# Varying a minibinder against a Bacteroidota nucleotidyl transferase domain

The target was a polymerase nucleotidyl transferase domain-containing protein from Bacteroidota.

Target sequence: MLDREQILNYLSANKAYFTSKYYVDKIGITGSFSRGDYTKNSDIDIVVFFNKEAKNNRIFRLYINLQEELEKHFHRNIDIIVNGKVLPAFQDKVLKETQYV

Starting binder: MSEEEKEEKRRKRKIETLKEMKEIKKYIKENPGISLKKIFKVYSVMTIIPDILDAPEQKDDEIDSALEEIYEILKEPN

Computed backbone of the complex, before any changes:
């Protein structure tokens, strides 16, 4: 069963690739995989901060393509949270739970 | 197209898009049955839209695609 460390190791090993191809500044996991209460069917919640060059390069397409690439690799639904932005009531929880690589 | 016409078209598109984002936020607030997962997905896409609007070359098809993604997310079962 896919676990937290497999996800973190993959993201860490490919950090330079994500920076180069998708203009990623920071990437990490949050949600059930970060807390440890995931199941075999849990979505992977990814937090991404794009760098300032991303807006010059069709940033919505980068977002969709990154999500699709990660879904293909992990065979799981990927939910990308951009720049850590969620509803204000949940912002602190998401940021506290996030583990960056 | 003159530079004045390009700037006016960009300004009009920005106003229309910002209005639509306000309506999406209002819809979410008025419908407490929408799952937190859907709300997080919608907010992630809405976070990107200002960057598209402020890019040196505004890409209307990217704005359209982002808004359509929001509507598709909201149509999904909870």
């Amino acid at each position: 069963m896919l676990d937290r460390e497999q996800i973190l190791n993959y993201l860490s090993a490919n950090k330079a690739y994500f920076t180069s191809k998708y203009y990623v500044d920071k990437i990490g996991i949050t949600g059930s995989f970060s807390r440890g209460d995931y199941t075999k069917n849990s979505d992977i919640d990814i937090v991404v901060f794009f760098n300032k060059e991303a807006k010059n390069n069709r940033i919505f397409r980068l977002y969709i393509n990154l999500q699709e690439e990660l879904e293909k690799h992990f065979h799981r639904n990927i939910d990308i949270i951009v720049n850590g932005k969620v509803l204000p009531a949940f912002q602190d929880k998401v940021l506290k739970e996030t583990q960056y690589v | 197209m003159s530079e004045e016409e390009k700037e006016e078209k960009r300004r009009k598109r920005k106003i229309e898009t910002l209005k639509e984002m306000k309506e999406i936020k209002k819809y979410i607030k008025e419908n407490p049955g929408i799952s937190l997962k859907k709300i997080f997905k919608v907010y992630s896409v809405m976070t990107i839209i200002p960057d598209i609007l402020d890019a040196p070359e505004q890409k209307d098809d990217e704005i359209d695609s982002a808004l359509e993604e929001i509507y598709e997310i909201l149509k999904e079962p909870n």

All structures and changes in binding described here were computed, not measured.

## Binder helices 2 and 3

Swapping in I to V at position 52, in helix 2, and D to K at position 61, in helix 3, left a far weaker predicted binder. Binder I52 had only grazed the target's I59 and F60, while D61 had formed a salt bridge with target R58. The variant could not be placed reliably on the target. Putting a positive charge beside an arginine was a plausible cause, but the two replacements were not tested separately.

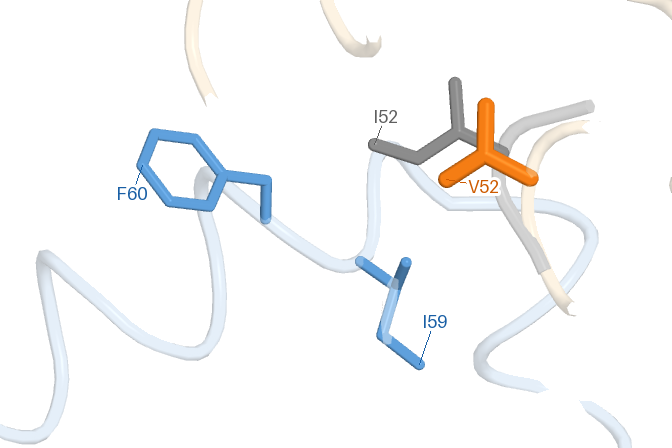
I to V at position 52 near target I59 and F60, with the old side chain in gray, the new one in orange and target residues in blue. Here and below, any dashes link polar atoms that lie close in one sampled model; the discussion ignores those that don't recur across predictions.

The model suggested that I to V at position 48 hindered recognition of the target. From helix 2, the isoleucine had rested against target I59, F60, Y63 and V82. Valine, shorter by one carbon, lost Y63 and kept the others. Binder D51 picked up a contact with target K55, but this hydrophobic patch seemed to need the longer reach of isoleucine.

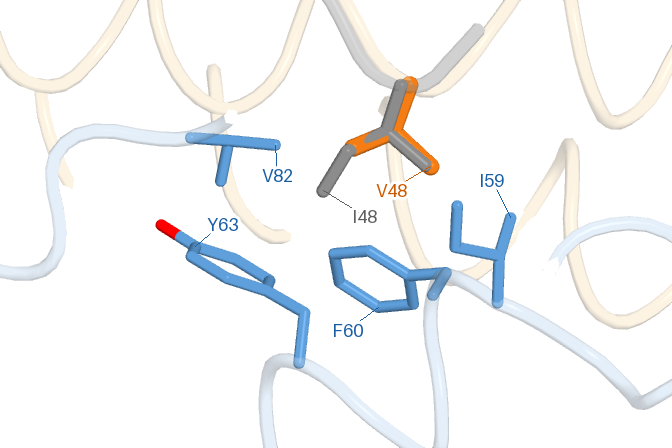
I to V at position 48, with target I59, F60, Y63 and V82.

Together, A to I at position 55 and D to W at position 61 made predicted binding much weaker. Binder A55, in the loop after helix 2, had just brushed target K55, and tryptophan could not reproduce the salt bridge from D61 to target R58. No convincing complex emerged, so the added bulk at either site and the lost charge all remained suspects.

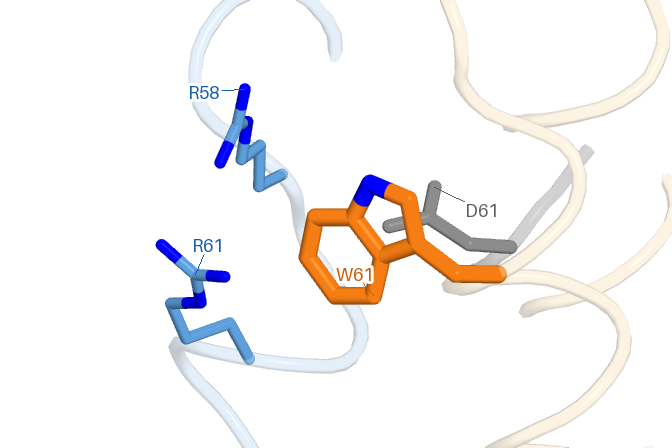
D to W at position 61, with target R58 and R61.

Under A to Y at position 66, the computed affinity fell sharply. This helix 3 alanine had sat against target F60, and with tyrosine the model found no dependable binding arrangement. Most likely a methyl group fitted where a second aromatic ring could not.

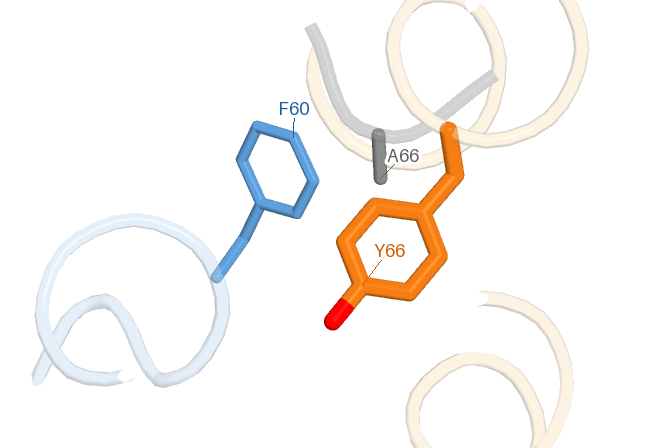
A to Y at position 66, with target F60.

## Helix 2 and the loop that follows it

The variant with F to L at position 40 gained predicted affinity. The helix 2 phenylalanine had lain on target V86 and F90, whereas leucine reached I81 and V94. Binder S44 gained packing against target V82 but lost its hydrogen bond to the I80 backbone, and binder T47 left target K85. The smaller, branched side chain apparently settled better into this hydrophobic site, and the variant became the parent sequence.

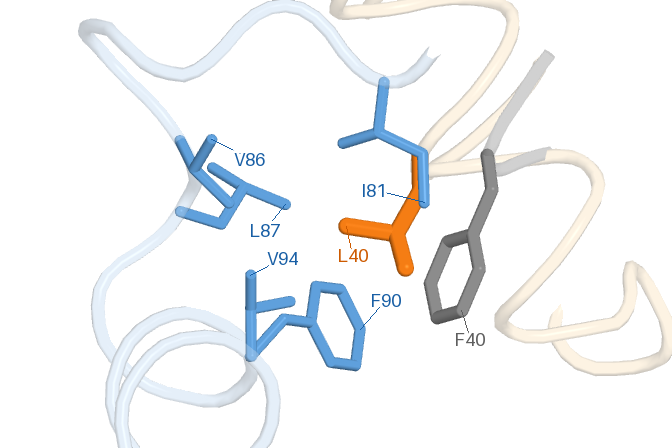
F to L at position 40, with target I81, V86, L87, F90 and V94.

Swapping in I to P at position 48 gave a much weaker binder in the prediction, with no well-defined position on the target. The isoleucine had been covering target I59, F60 and Y63. Proline lacks both that reach and the backbone NH a helix relies on, so it probably disturbed helix 2 as well as vacating the patch.

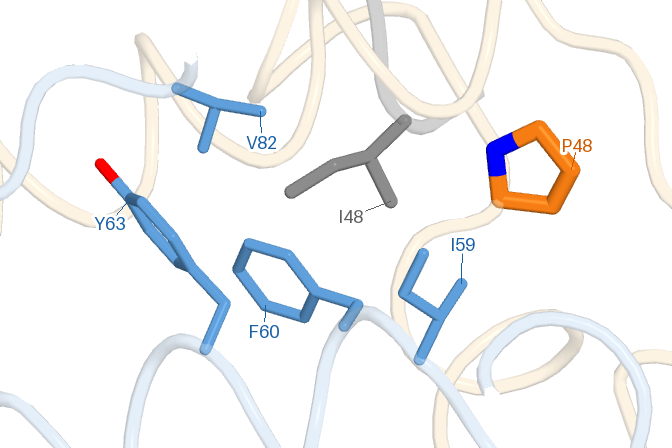
I to P at position 48, laid onto the earlier design's pose, with target I59, F60, Y63 and V82.

The model indicated that A to K at position 55 impaired recognition. Where alanine had skimmed target K55, the lysine donated a hydrogen bond to the backbone of target N57. However, binder D51 came away from target I59, and binder K59 from target R58. A long, positive side chain may have been awkward so near the target's K55 and R58.

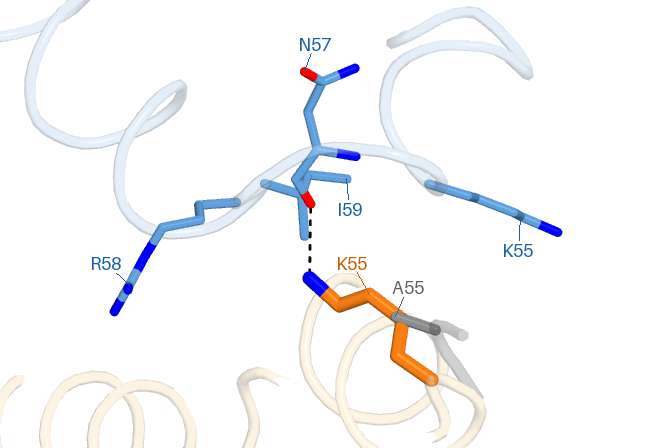
A to K at position 55, with target K55, N57, R58 and I59.

A to S at position 55 made essentially no difference to predicted binding. Serine touched target K55 as lightly as alanine had, and binder Y43 added a contact with target P88. The loop seemed content with either small, uncharged residue, and the parent sequence kept alanine.

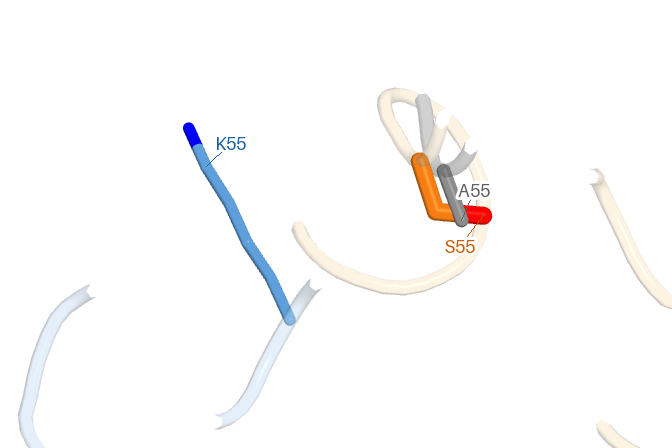
A to S at position 55, with target K55.

## Helix 3 and other edges of the interface

Under E to L at position 69, the modelled affinity hardly moved. Leucine lay against target F60 from helix 3, as glutamate had. Meanwhile binder V45 lost F60, and binder E62 lost a hydrogen bond to the target's I59 backbone. Simply making this position hydrophobic brought no evident benefit, and the replacement was not kept.

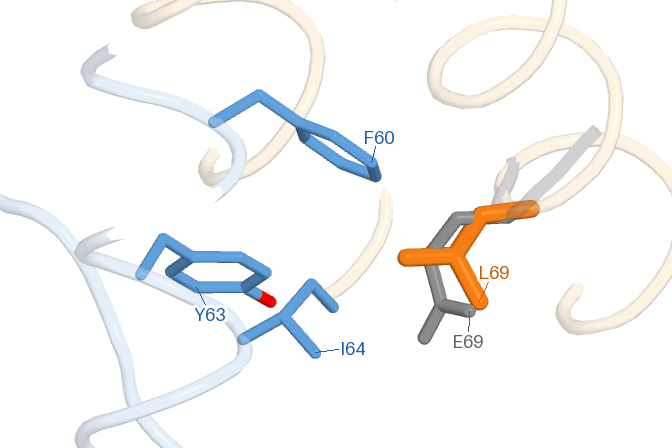
E to L at position 69, with target F60, Y63 and I64.

The variant combining L to E at position 36 with E to Y at position 69 was predicted to gain affinity. In helix 2, L36 had touched target F90 and K93, and glutamate retained F90. Tyrosine at 69 extended beyond target F60 to Y63 and I64, and hydrogen-bonded to Q67. A broad ring with a polar tip plausibly suited that helical face, although neither replacement was tried alone and the credit could not be divided. Both entered the parent sequence.

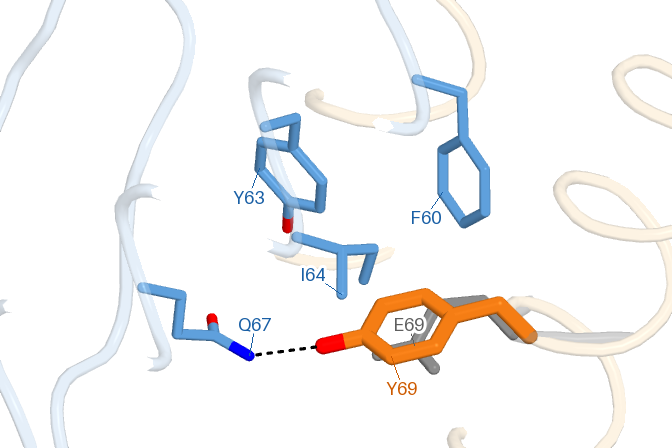
E to Y at position 69, with target F60, Y63, I64 and Q67.

Swapping in K to P at position 59 left an about equally good predicted binder. In the loop before helix 3, proline leaned on target R58 just as lysine had, suggesting that this contact did not need a long, charged side chain. Binder S44 regained its hydrogen bond to the target's I80 backbone and binder D51 returned to target I59, without an overall advantage. Lysine stayed.

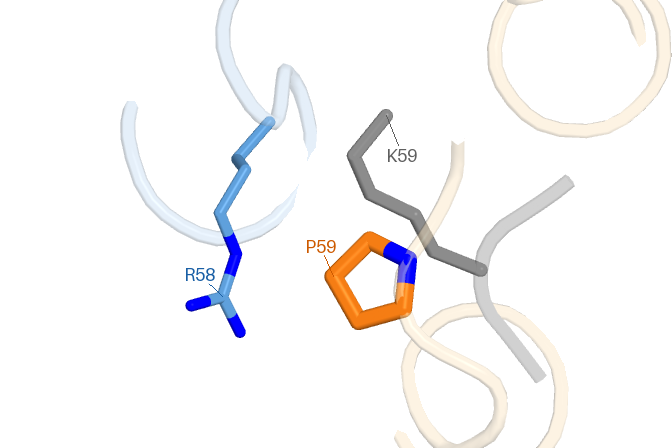
K to P at position 59, with target R58.

According to the model, A to V at position 66 hindered recognition. Valine still met target F60, but contacts shifted along helix 2: binder I39 traded target F90 for L87, L40 lost target I81, and Y43 lost target P88. Even modest extra bulk against F60 may have nudged the whole binder, and valine is also a poorer helix former than alanine.

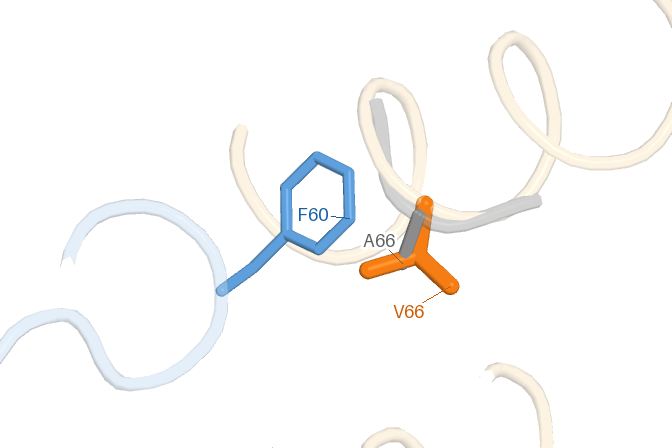
A to V at position 66, with target F60.

## The middle of the interface

S to N at position 44, with T to I at position 47, made computed binding far weaker. Both helix 2 residues had packed against target V82, and serine had also touched I81 and hydrogen-bonded to the V82 backbone. Asparagine kept those last interactions and added hydrogen bonds to target Y63 and the I80 backbone, while isoleucine moved to target K85. Neither side chain now packed on V82, and binder Y43 and Y69 lost target P88 and Y63, respectively. The larger pair probably spoiled a close fit that extra hydrogen bonds could not restore.

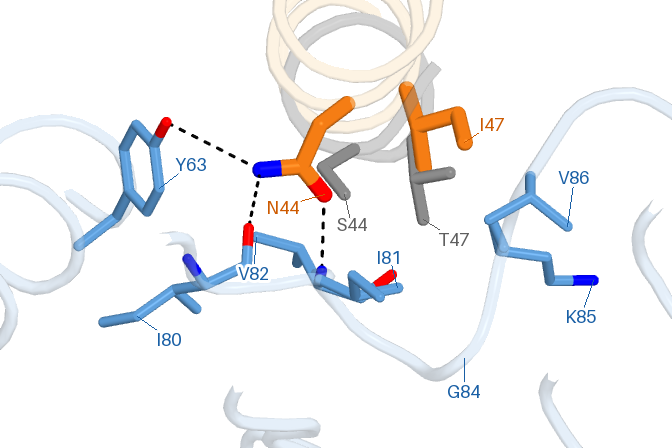
S to N at position 44 and T to I at position 47, with target Y63, I80, I81, V82, G84, K85 and V86.

Under A to Y at position 66, now in the updated parent sequence, predicted affinity again dropped steeply. This time a complex was obtained, with tyrosine on target F60 in place of alanine, but binder V45 lost F60 and binder Y43 lost target P88. Alongside the valine result, this argued for a tight size limit at position 66.

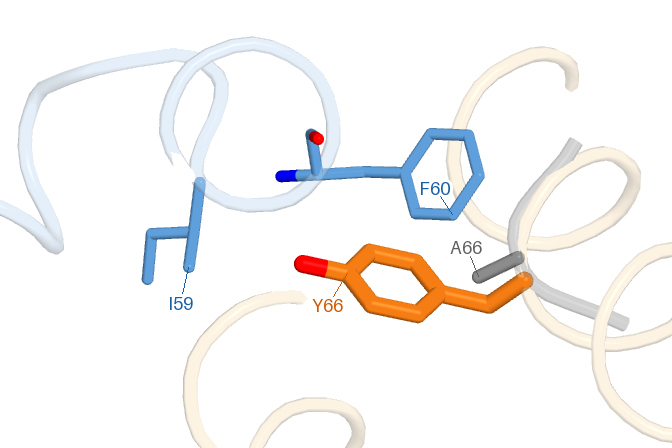
A to Y at position 66, with target I59 and F60.

The variant with I to D at position 48 and E to D at position 62 lost a great deal of predicted affinity and had no trustworthy placement. Aspartate at 48 put a charge where isoleucine had covered target I59, F60, Y63 and V82. In helix 3, E62 had packed against target R58 and F60 and hydrogen-bonded to the backbone of I59, F60 and R61, which a shorter acid might not reach. Either replacement could have done the damage.

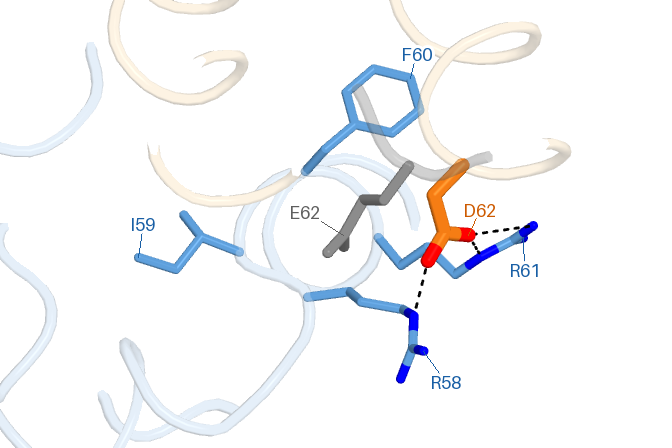
E to D at position 62, with target R58, I59, F60 and R61.

Swapping in S to A at position 65 left predicted binding about as strong as before. Both side chains rested on target F60 from helix 3, with no contacts changing elsewhere. The hydroxyl therefore appeared dispensable, though the parent sequence retained serine.

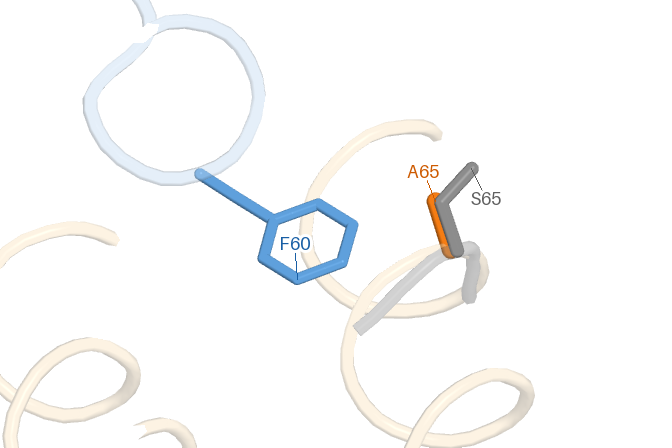
S to A at position 65, with target F60.

## Helix 2 along the target's strands and loops

The model suggested that L to Y at position 40 and Y to K at position 43 together severely hindered recognition. Binder L40 had by now nestled among target I81, P88, F90 and V94, and tyrosine kept only I81. Binder Y43 had spread over target V86, L87 and P88, whereas lysine met L87 and F90. Thinner hydrophobic packing was the likely cause. The result agreed with the earlier preference for leucine over an aromatic ring at 40, without isolating it.

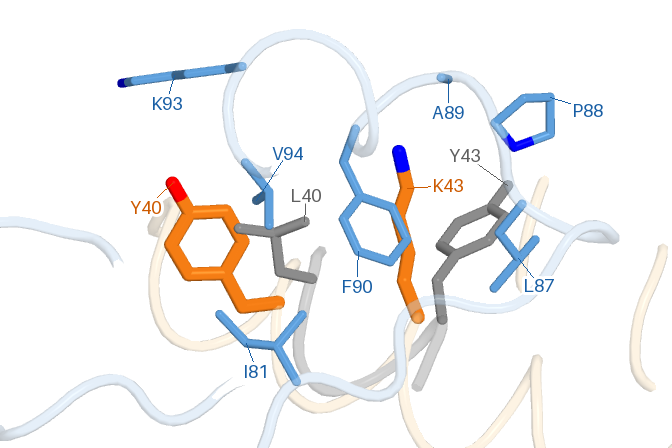
L to Y at position 40 and Y to K at position 43, with target I81, L87, P88, A89, F90, K93 and V94.

P to E at position 50 made predicted binding stronger. Proline had made no lasting contact with the target, while glutamate packed against target V86, and binder A55 settled onto target K55. Removing a proline from within helix 2 may have let it take a more favorable shape. An acid might also suit the nearby target K85, though no salt bridge between them appeared. This variant became the parent sequence.

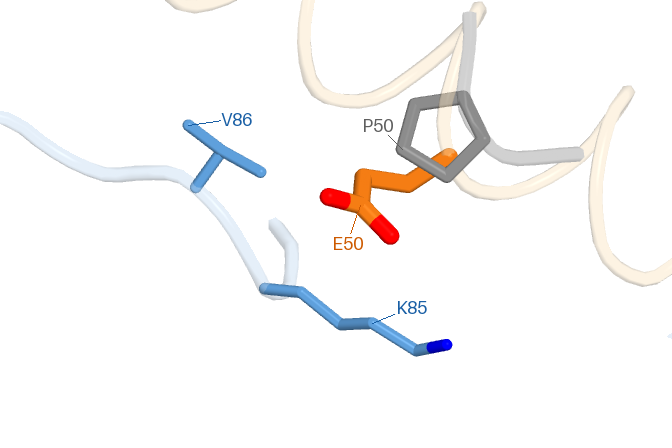
P to E at position 50, with target K85 and V86.

Under K to A at position 37, the computed affinity stayed roughly level. This helix 2 lysine had formed salt bridges with target D43, D45 and D79, and alanine made no persistent contact at all. The contacts did not explain the tolerance, although exposed salt bridges often contribute little once the cost of shedding water is paid. Lysine was retained.

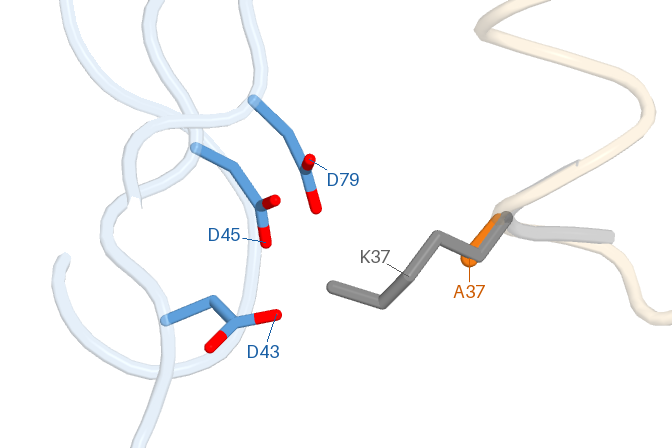
K to A at position 37, with target D43, D45 and D79.

## What the target asks of a binder

The best design carried L to E at position 36, F to L at position 40, P to E at position 50 and E to Y at position 69. It was predicted to bind far better than the starting sequence, with a confidently modelled interface.

Final binder: MSEEEKEEKRRKRKIETLKEMKEIKKYIKENPGISEKKILKVYSVMTIIEDILDAPEQKDDEIDSALEYIYEILKEPN

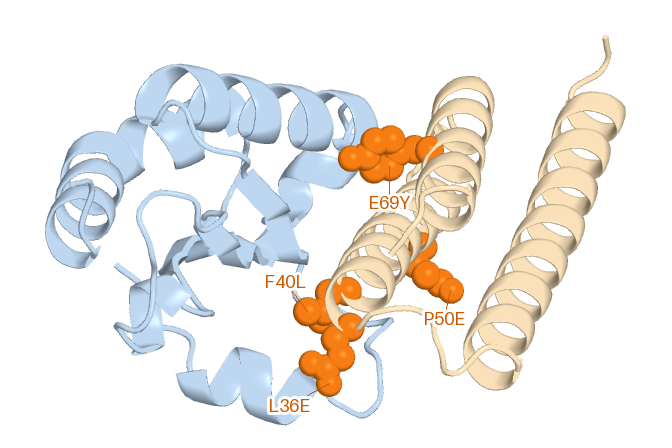
The whole final complex, with the target in pale blue, the binder in pale orange and side chains that differ from the start as orange spheres.

The predictions favored closely fitted hydrophobic packing in two regions. Around target F60, they favored isoleucine at binder position 48, long enough to reach Y63, and alanine at 66, with serine or alanine at 65. Tyrosine at 69 extended that surface in a favorable pairing with E36, which finally formed a salt bridge with target K93. From target I81 to V94, they favored leucine at 40, supported by Y43 and the compact S44 and T47, with glutamate in place of proline at 50.

Binder D61, paired with target R58, and E62, bonded to the neighboring target backbone, looked worth preserving, although both were altered only in double variants. The K37 salt bridges appeared optional.

The predictions argued against enlarging position 66, shortening 48 or giving it proline, placing lysine at 55, and enlarging 44 and 47 together. New hydrogen bonds did not compensate when the surrounding packing was lost.